# An antibody Fv against a MarR family regulator, mutation by mutation

The surface this Fv covered was mostly helical, with adjoining loops and a stretch of strand, and it mixed exposed hydrophobic side chains with charged ones. It belongs to a MarR family transcriptional regulator from Chloroflexota. Every structure and outcome here was computed; none was measured.

Target sequence: MAQDSIAKTDTQDHIRMWRSFLETHSTVVKYLERRMQEQHSLPLAWWDVLQQLADDPEGRLRMGDLADSVLLTRSGITRLVDRMIVAGLVAREPCPGDRRGYYAVITQLGRDTIEKVGPDHSKDAWEIFLGHITEEEADVLGKVFNRVLTASR

Starting Fv: VH: QVQLVQSGAEVKKPGSSVKVSCKASGGTPGIYVLNWVRQAPGQGLEWMGGILNLLGRANYAQKFQGRVTITADKSTSTAYMELSSLRSEDTAVYYCARETFYESEEITLTMVWGQGTTVTVSS VL: QSVLTQPPSASGTPGQRVTISCSGSSSNIGISLVNWYQQLPGTAPKLLIYDDDERPSGVPDRFSGSKSGTSASLAISGLQSEDEADYYCAAGGDEPGTIVFGGGIKLTVL

The predicted pose of the binder on its target:
């Protein structure tokens, strides 16, 4: 009886935390998407692609690797990249040794977009999320997230 | 439903410059390129350059590099194409064309053309 | 000389199907999406097909596009006299954010 009550309390605390995580993520993403649209007319998914490419040391990823790396794009990554290529933010390059494979490559215009948008995006991320977290809390969250992500690989 | 309205016809002397305007009305904010395409009498379409609204940066066709300047004024929703050092071969109809890649939360592609501006270069 | 190659003219009779070709290379049609434009006499061009084979709202389904390798085609079924126009293909150029056009093809409806 008492042990079952303690176990149910711990489970409900974990469920409450889990729901808070999901709600926080949804709220933060919606806020950032709205702000980026208002300030720059840039979809957050396009920002996600640019950041993934820029994070690569050579500024490029195979389409499959790009699809696996993006955080916010649910589907249609090929169509999204095609629009970004037409806009001049991304280029397509043949893969050496793979005639049917292509790299998505960030262009200088894509990097300039990151430079233009980045400061405002960082400011918004600070306002909605980062500015509410202490250094101590950020350290704990970082360790927790890294543990979860490592286990899921 | 964006509409593009261009400035009127111009007659110019060789060696001068022309500046054609293209005013947008209607539609919703999005990511687009405002292109300039010309068509000499009896000839095909020729892309001159375009300006991405996101950065206000223009790209130019190699043939026109150094002679064409494309700009935009967001406050008036008007883009401009200026072609310098005019020659008789520059006699053409000049079109602006807006290619929209994203509108609101939807990935889309549309292309809307202005009515064209006739520029005649003669001595 | 146009970067994309189209025959200078084509003809057909009402009710027929005609196919209009556009040839490019691995640096344009081979790695980019193809658009088609219709230009009626004395008017600005109009988008007819985008993304190789998609029709904008208001374009009849008798217009269809396709692409194979470095070539693209526009097919017009049930040809009508109103289809007499110039037709242009377009693709991305070898630099990102650039456009290249075909030389255009004049379609005559006999």
């Amino acid at each position: 009886m008492a042990q079952d009550s303690i176990a149910k309390t711990d489970t409900q605390d974990h469920i409450r935390m889990w729901r808070s995580f999901l709600e926080t993520h949804s709220t933060v993403v919606k806020y950032l998407e709205r702000r980026m649209q208002e300030q720059h007319s840039l979809p957050l998914a396009w920002w996600d692609v640019l950041q993934q490419l820029a994070d690569d040391p050579e500024g490029r990823l195979r389409m499959g690797d790009l699809a696996d790396s993006v955080l916010l794009t649910r589907s249609g990554i090929t169509r999204l990249v095609d629009r970004m290529i037409v806009a001049g933010l991304v280029a397509r390059e043949p893969c050496p040794g793979d005639r049917r494979g292509y790299y998505a490559v960030i262009t200088q215009l894509g990097r300039d977009t990151i430079e233009k948008v980045g400061p405002d995006h960082s400011k918004d991320a600070w306002e909605i999320f980062l500015g509410h977290i202490t250094e101590e809390e950020a350290d704990v969250l970082g360790k927790v997230f890294n543990r979860v992500l490592t286990a899921s690989r | 439903q964006v509409q593009l309205v261009q400035s009127g016809a111009e007659v110019k002397k060789p060696g001068s410059s022309v500046k054609v305007s293209c005013k947008a009305s209607g539609g919703t904010p999005g990511i687009y390129v405002l292109n300039w395409v010309r068509q000499a009498p009896g000839q095909g379409l020729e892309w001159m350059g375009g300006i991405l609204n996101l950065l206000g940066r223009a790209n130019y066709a190699q043939k026109f590099q150094g002679r064409v300047t494309i700009t935009a004024d967001k406050s008036t929703s008007t883009a401009y194409m200026e072609l310098s050092s005019l020659r008789s071969e520059d006699t053409a109809v000049y079109y602006c064309a807006r290619e929209t890649f994203y509108e609101s939360e939807e990935i889309t592609l549309t292309m809307v053309w202005g009515q064209g501006t006739t520029v005649t270069v003669s001595s | 000389q146009s970067v994309l190659t189209q025959p200078p003219s084509a003809s057909g009779t009402p009710g027929q199907r005609v196919t209009i070709s556009c040839s490019g290379s691995s640096s344009n049609i081979g790695i980019s999406l193809v658009n088609w434009y219709q230009q009626l006499p004395g008017t600005a061009p109009k988008l007819l097909i985008y993304d190789d084979d998609e029709r904008p709202s208001g374009v009849p389904d008798r217009f269809s596009g396709s692409k194979s390798g470095t070539s693209a085609s526009l097919a017009i079924s049930g040809l009508q006299s109103e289809d007499e126009a110039d037709y242009y293909c377009a693709a991305g150029g070898d630099e990102p954010g650039t456009i290249v056009f075909g030389g255009g093809i004049k379609l005559t409806v006999l």

Numbering is sequential along each chain and follows no antibody scheme. In the starting model, heavy-chain Ile31 and Phe101 shared target Trp46, while CDR-H2 lay along the target helix from Leu109 to Lys116. Salt bridges joined heavy-chain Arg57 to target Asp112 and light-chain Asp51 to target Arg83. Each mutant was compared with its parent, the best design up to that point.

## CDR-H3 and CDR-H1

With heavy-chain Thr108 to Ser, the Fv was predicted to bind about as before. Threonine had only grazed target Arg83, and serine made no lasting contact, so the missing methyl group apparently mattered little. Packing elsewhere against target Thr113 and Ala91 dropped away at no evident cost.

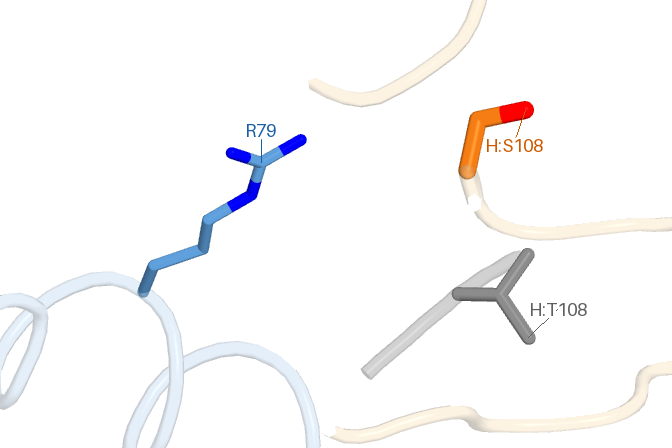
Heavy-chain Thr108 to Ser near target Arg79, with the old side chain gray, the new one orange and the target blue. These views use one predicted model apiece and draw its polar contacts as dashes; a bond that most other predictions lack is treated as absent in the text.

The heavy-chain Ser104 to Met mutant's predicted affinity decreased. Serine had brushed target Gln37, whereas with methionine the complex could not be modelled confidently. A longer, greasier side chain may not suit this part of the loop, though the contacts don't establish that.

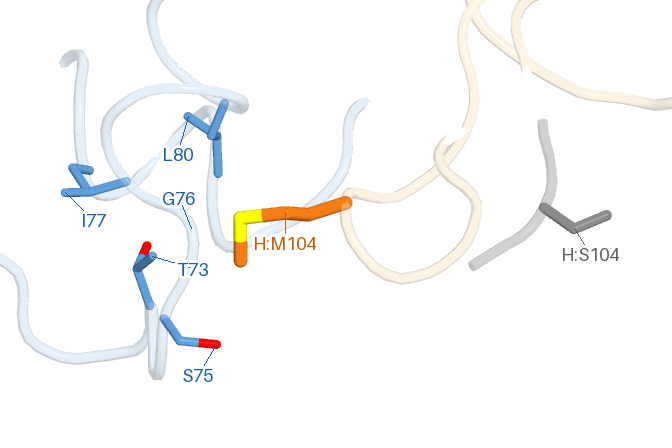
Heavy-chain Ser104 to Met, laid onto the parent's pose, with target Thr73, Ser75, Gly76, Ile77 and Leu80.

Changing heavy-chain Ile31 to Asn left the parent the better predicted binder. Isoleucine had rested against target Ser41, Leu42, Pro43 and Trp46, and the mutant had no reliable placement. Asparagine is similar in size, but its polar amide probably made a poor partner for this largely hydrophobic patch.

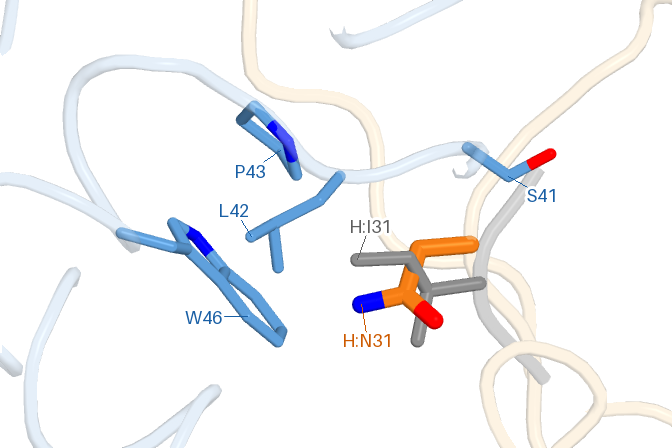
Heavy-chain Ile31 to Asn with target Ser41, Leu42, Pro43 and Trp46.

For heavy-chain Leu109 to Phe, the computed verdict was neutral. Both side chains lay against target Arg83, while heavy-chain Glu103 took over from its neighbour Tyr102 at target Pro43. The ring brought no net benefit in this parent.

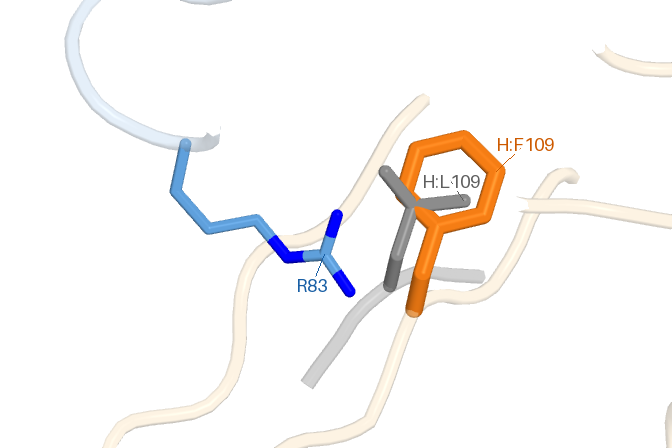
Heavy-chain Leu109 to Phe beside target Arg83.

Taken alone, heavy-chain Val33 to Ile was expected to bind about as tightly as the parent. Valine had no consistent contact, and the longer isoleucine reached target Ala87, apparently too small an addition to matter. The starting design remained the parent.

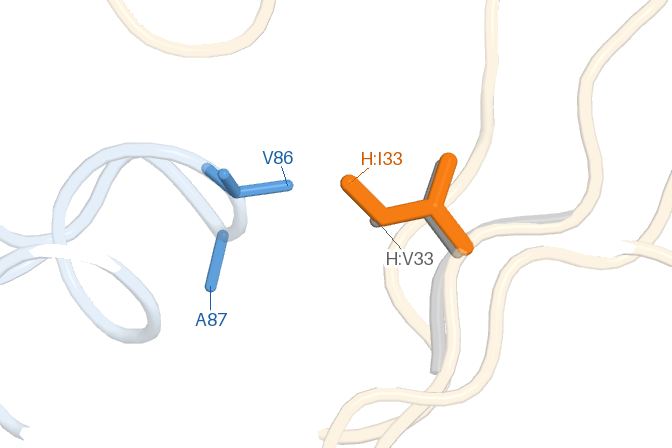
Heavy-chain Val33 to Ile with target Val86 and Ala87.

## CDR-L3 and CDR-H2

With light-chain Gly97 to Met, modelled binding stayed about level. Glycine had skimmed target Ile85, Val86 and Gly88; methionine made similarly faint contact with target Val86, Ala87, Gly88 and Leu109. Elsewhere, CDR-H2 lost packing on target Leu42 and Thr113. There seemed to be room for a side chain, but little reward.

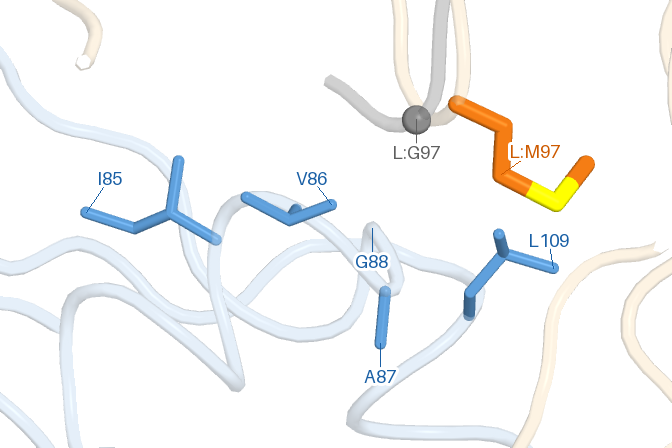
Light-chain Gly97 to Met with target Ile85 through Gly88 and Leu109.

The light-chain Gly97 to Lys mutant's predicted affinity fell sharply. Glycine's glancing contacts gave way to a complex with no dependable pose. Since the similarly long methionine was tolerated, the likelier problem was charge: an ammonium group is costly to strip of water beside a nonpolar surface.

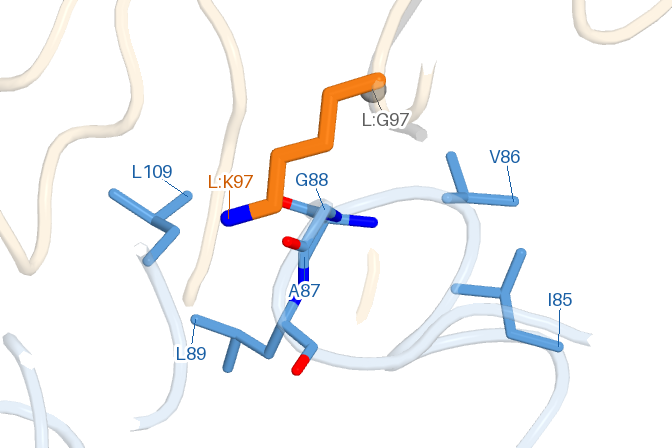
Light-chain Gly97 to Lys, laid onto the parent's pose, with target Ile85 through Leu89 and Leu109.

Swapping heavy-chain Leu54 to Phe left the parent far ahead in predicted binding. Leucine had nestled against target Leu42, with a backbone hydrogen bond to target Lys116, and the mutant could not be placed with confidence. Perhaps the larger, rigid ring did not fit where the backbone came so close. The parent was still the starting design.

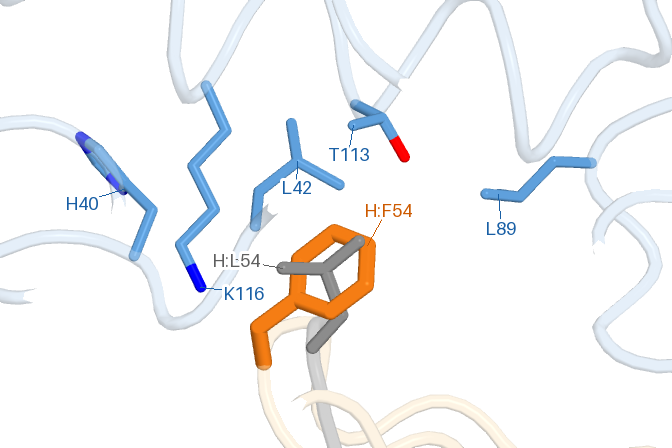
Heavy-chain Leu54 to Phe with target His40, Leu42, Leu89, Thr113 and Lys116.

## Along the target's Arg83 helix

For heavy-chain Phe101 to Ile, the computed verdict was a gain. Isoleucine kept the ring's target partners: Trp46, Arg83, Val86 and Ala87. Heavy-chain Tyr102 now also reached target Trp46, although heavy-chain Ile31 lost its packing on target Leu42 and Pro43. The smaller, branched side chain may have let the loop settle more comfortably around the tryptophan. This mutant became the parent.

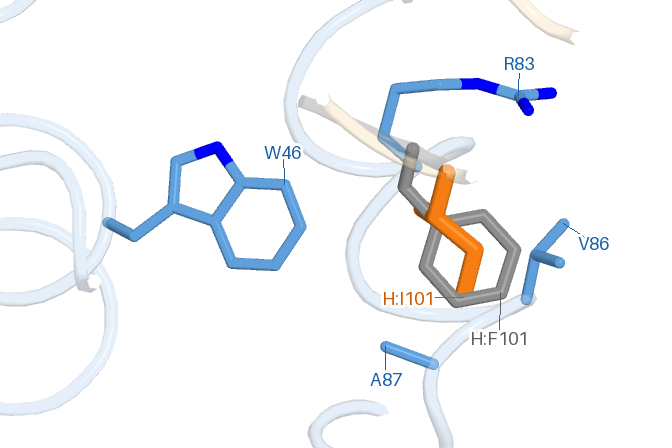
Heavy-chain Phe101 to Ile with target Trp46, Arg83, Val86 and Ala87.

Added alone to that parent, light-chain Ser32 to Leu was expected to bind about equally well. Serine had no stable contact, and leucine merely brushed target Ile85 and Arg92. Heavy-chain Leu52 picked up target Ala87 without evident benefit, and the mutation was not kept.

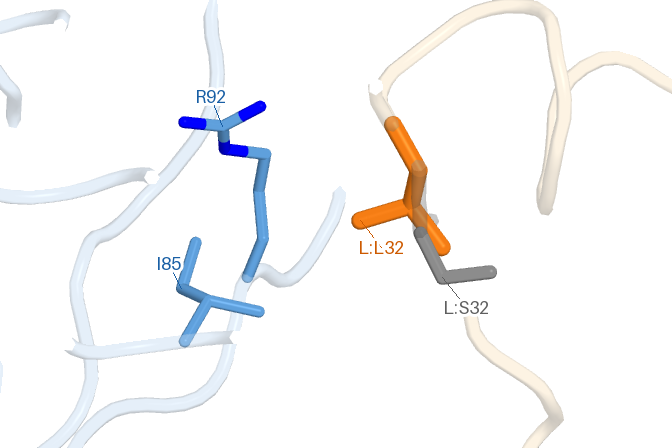
Light-chain Ser32 to Leu with target Ile85 and Arg92.

With heavy-chain Ile107 to Val, the Fv was predicted to bind much as before. Neither residue held a steady contact with the target, which may explain why trimming a carbon changed little. Isoleucine stayed.

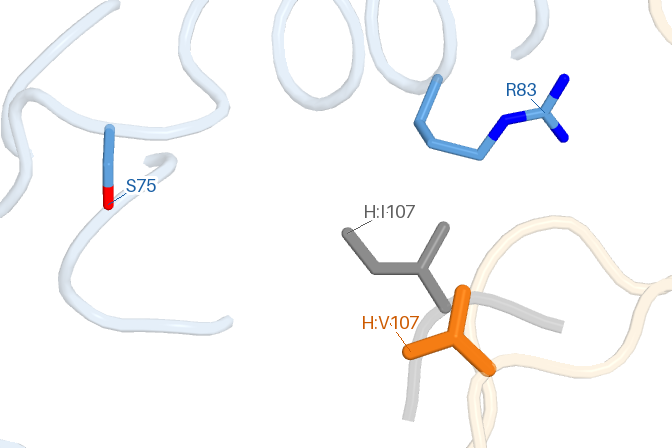
Heavy-chain Ile107 to Val with target Ser75 and Arg83.

The heavy-chain Glu99 to Leu mutant's predicted affinity increased. Both residues only grazed target Val86, so the differences lay elsewhere. Heavy-chain Ile31 regained target Pro43, heavy-chain Leu52 met target Ala87, and heavy-chain Ile107 formed a backbone hydrogen bond to target Arg83. Removing a carboxylate near a hydrophobic surface plausibly helped the surrounding loops seat themselves. Leu99 joined Ile101 in the parent's heavy chain.

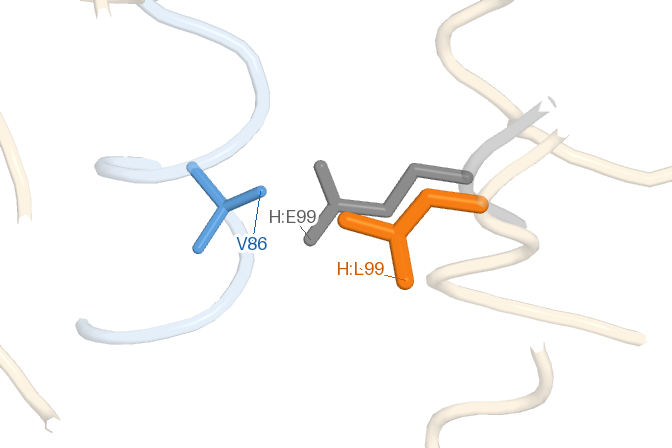
Heavy-chain Glu99 to Leu beside target Val86.

Making light-chain Ser32 to Leu in this new background roughly matched the parent's predicted binding. Where serine had no lasting contact, leucine just reached target Ile85. The position seemed too peripheral for the extra bulk to count, and serine stayed.

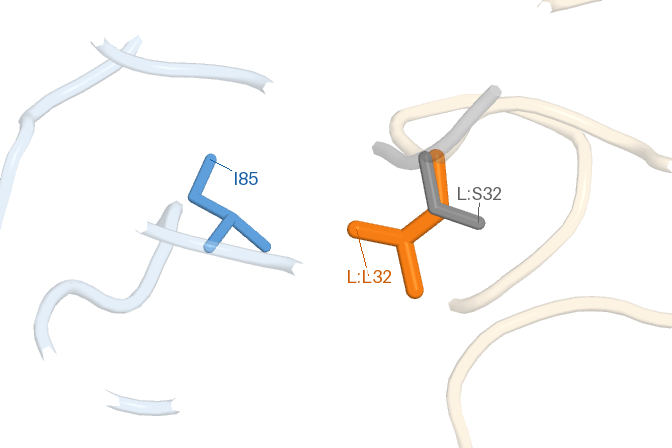
Light-chain Ser32 to Leu beside target Ile85.

## The heavy-chain loops around target Trp46 and Arg83

For heavy-chain Glu106 to Asp, the computed verdict was neutral. The charge was unchanged, and neither acid steadily engaged the target. Heavy-chain Ile107 gained packing against target Arg83, but the mutation was not carried forward.

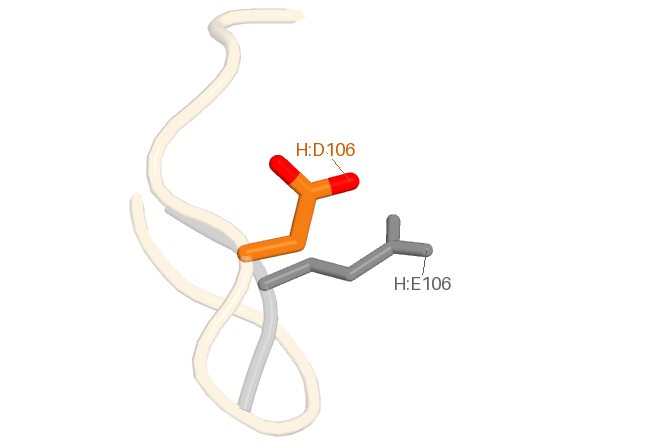
Heavy-chain Glu106 to Asp, with no target residue near enough to draw.

On its own, heavy-chain Tyr102 to Asp was expected to bind less tightly than the parent. Tyrosine had covered target Pro43 and Trp46; aspartate held neither, and heavy-chain Ile101 also lost target Val86. Aromatic rings pack well against proline and tryptophan, a role that a short, charged side chain presumably could not fill.

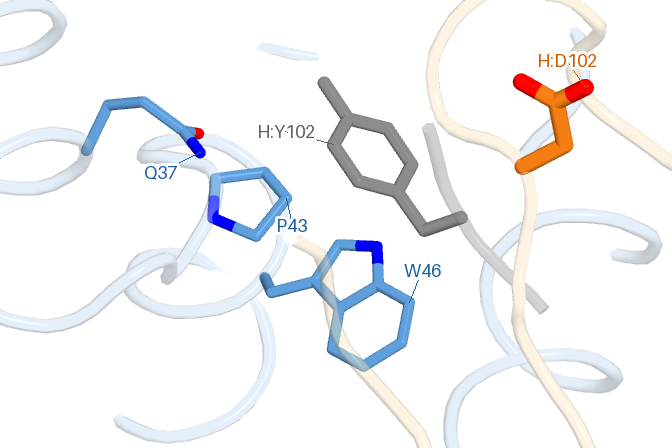
Heavy-chain Tyr102 to Asp with target Gln37, Pro43 and Trp46.

With heavy-chain Leu109 to Phe, the Fv was now predicted to bind more readily. Like leucine, the ring lay against target Arg83. The backbone hydrogen bond to that arginine passed from heavy-chain Ile107 to Thr108, and Ile107 packed against target Leu80 and Arg83.

An aromatic face can pair favorably with arginine, but that cannot be the whole explanation, because the same mutation was neutral in the starting design. Heavy-chain Ile101, Leu99 or both may have positioned the loop to take advantage of it. This mutant became the parent.

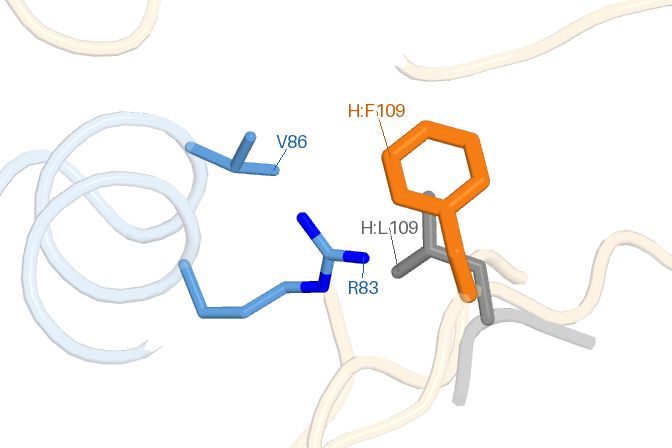
Heavy-chain Leu109 to Phe with target Arg83 and Val86.

The heavy-chain Ile31 to Leu mutant's predicted affinity decreased. Isoleucine had spanned target Pro43 and Trp46, while leucine kept only the tryptophan. New packing of heavy-chain Leu54 on target His40 and light-chain Pro96 on target Ala91 did not compensate. Since leucine and isoleucine are isomers, shape seemed to matter here as well as hydrophobicity.

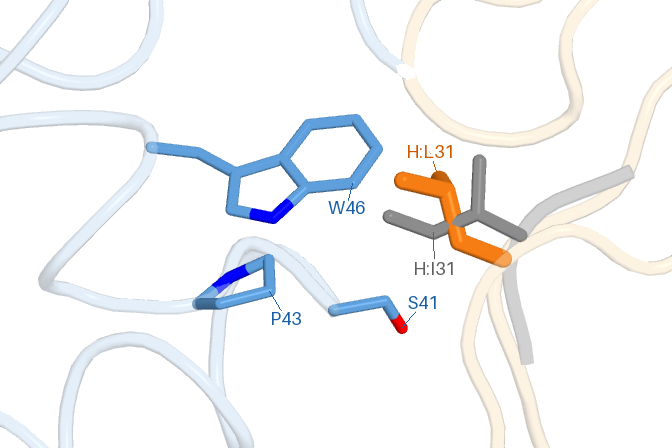
Heavy-chain Ile31 to Leu with target Ser41, Pro43 and Trp46.

## The whole interface

The best design carried heavy-chain Glu99 to Leu, Phe101 to Ile and Leu109 to Phe, all in CDR-H3. Its interface was confidently modelled, and its predicted binding was far better than the starting design's.

Final Fv: VH: QVQLVQSGAEVKKPGSSVKVSCKASGGTPGIYVLNWVRQAPGQGLEWMGGILNLLGRANYAQKFQGRVTITADKSTSTAYMELSSLRSEDTAVYYCARLTIYESEEITFTMVWGQGTTVTVSS VL: QSVLTQPPSASGTPGQRVTISCSGSSSNIGISLVNWYQQLPGTAPKLLIYDDDERPSGVPDRFSGSKSGTSASLAISGLQSEDEADYYCAAGGDEPGTIVFGGGIKLTVL

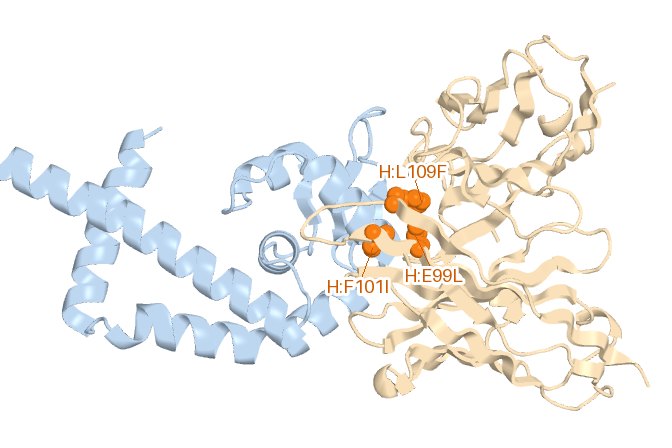
The final complex, with the target pale blue, the Fv pale orange and the side chains that differ from the start as orange spheres.

For this target, the predictions favored closely fitted hydrophobic packing around its Pro43 and Trp46: isoleucine at heavy-chain 31 and 101, and tyrosine at heavy-chain 102. Near target Val86, they preferred leucine to glutamate at heavy-chain 99. With those in place, they favored surrounding target Arg83 with a ring at heavy-chain 109, backed by a CDR-H3 backbone hydrogen bond and the salt bridge from light-chain Asp51.

On the flanks, heavy-chain Leu54, Leu55 and Arg57 held the target helix bearing Asp112 and Lys116, while CDR-L1 made backbone hydrogen bonds to target Arg92 and Tyr102. Of these binder residues, only Leu54 was varied.

The substitutions to avoid, by these predictions, were above all lysine at light-chain 97 and phenylalanine at heavy-chain 54, followed by asparagine or leucine at heavy-chain 31, aspartate at heavy-chain 102 and methionine at heavy-chain 104.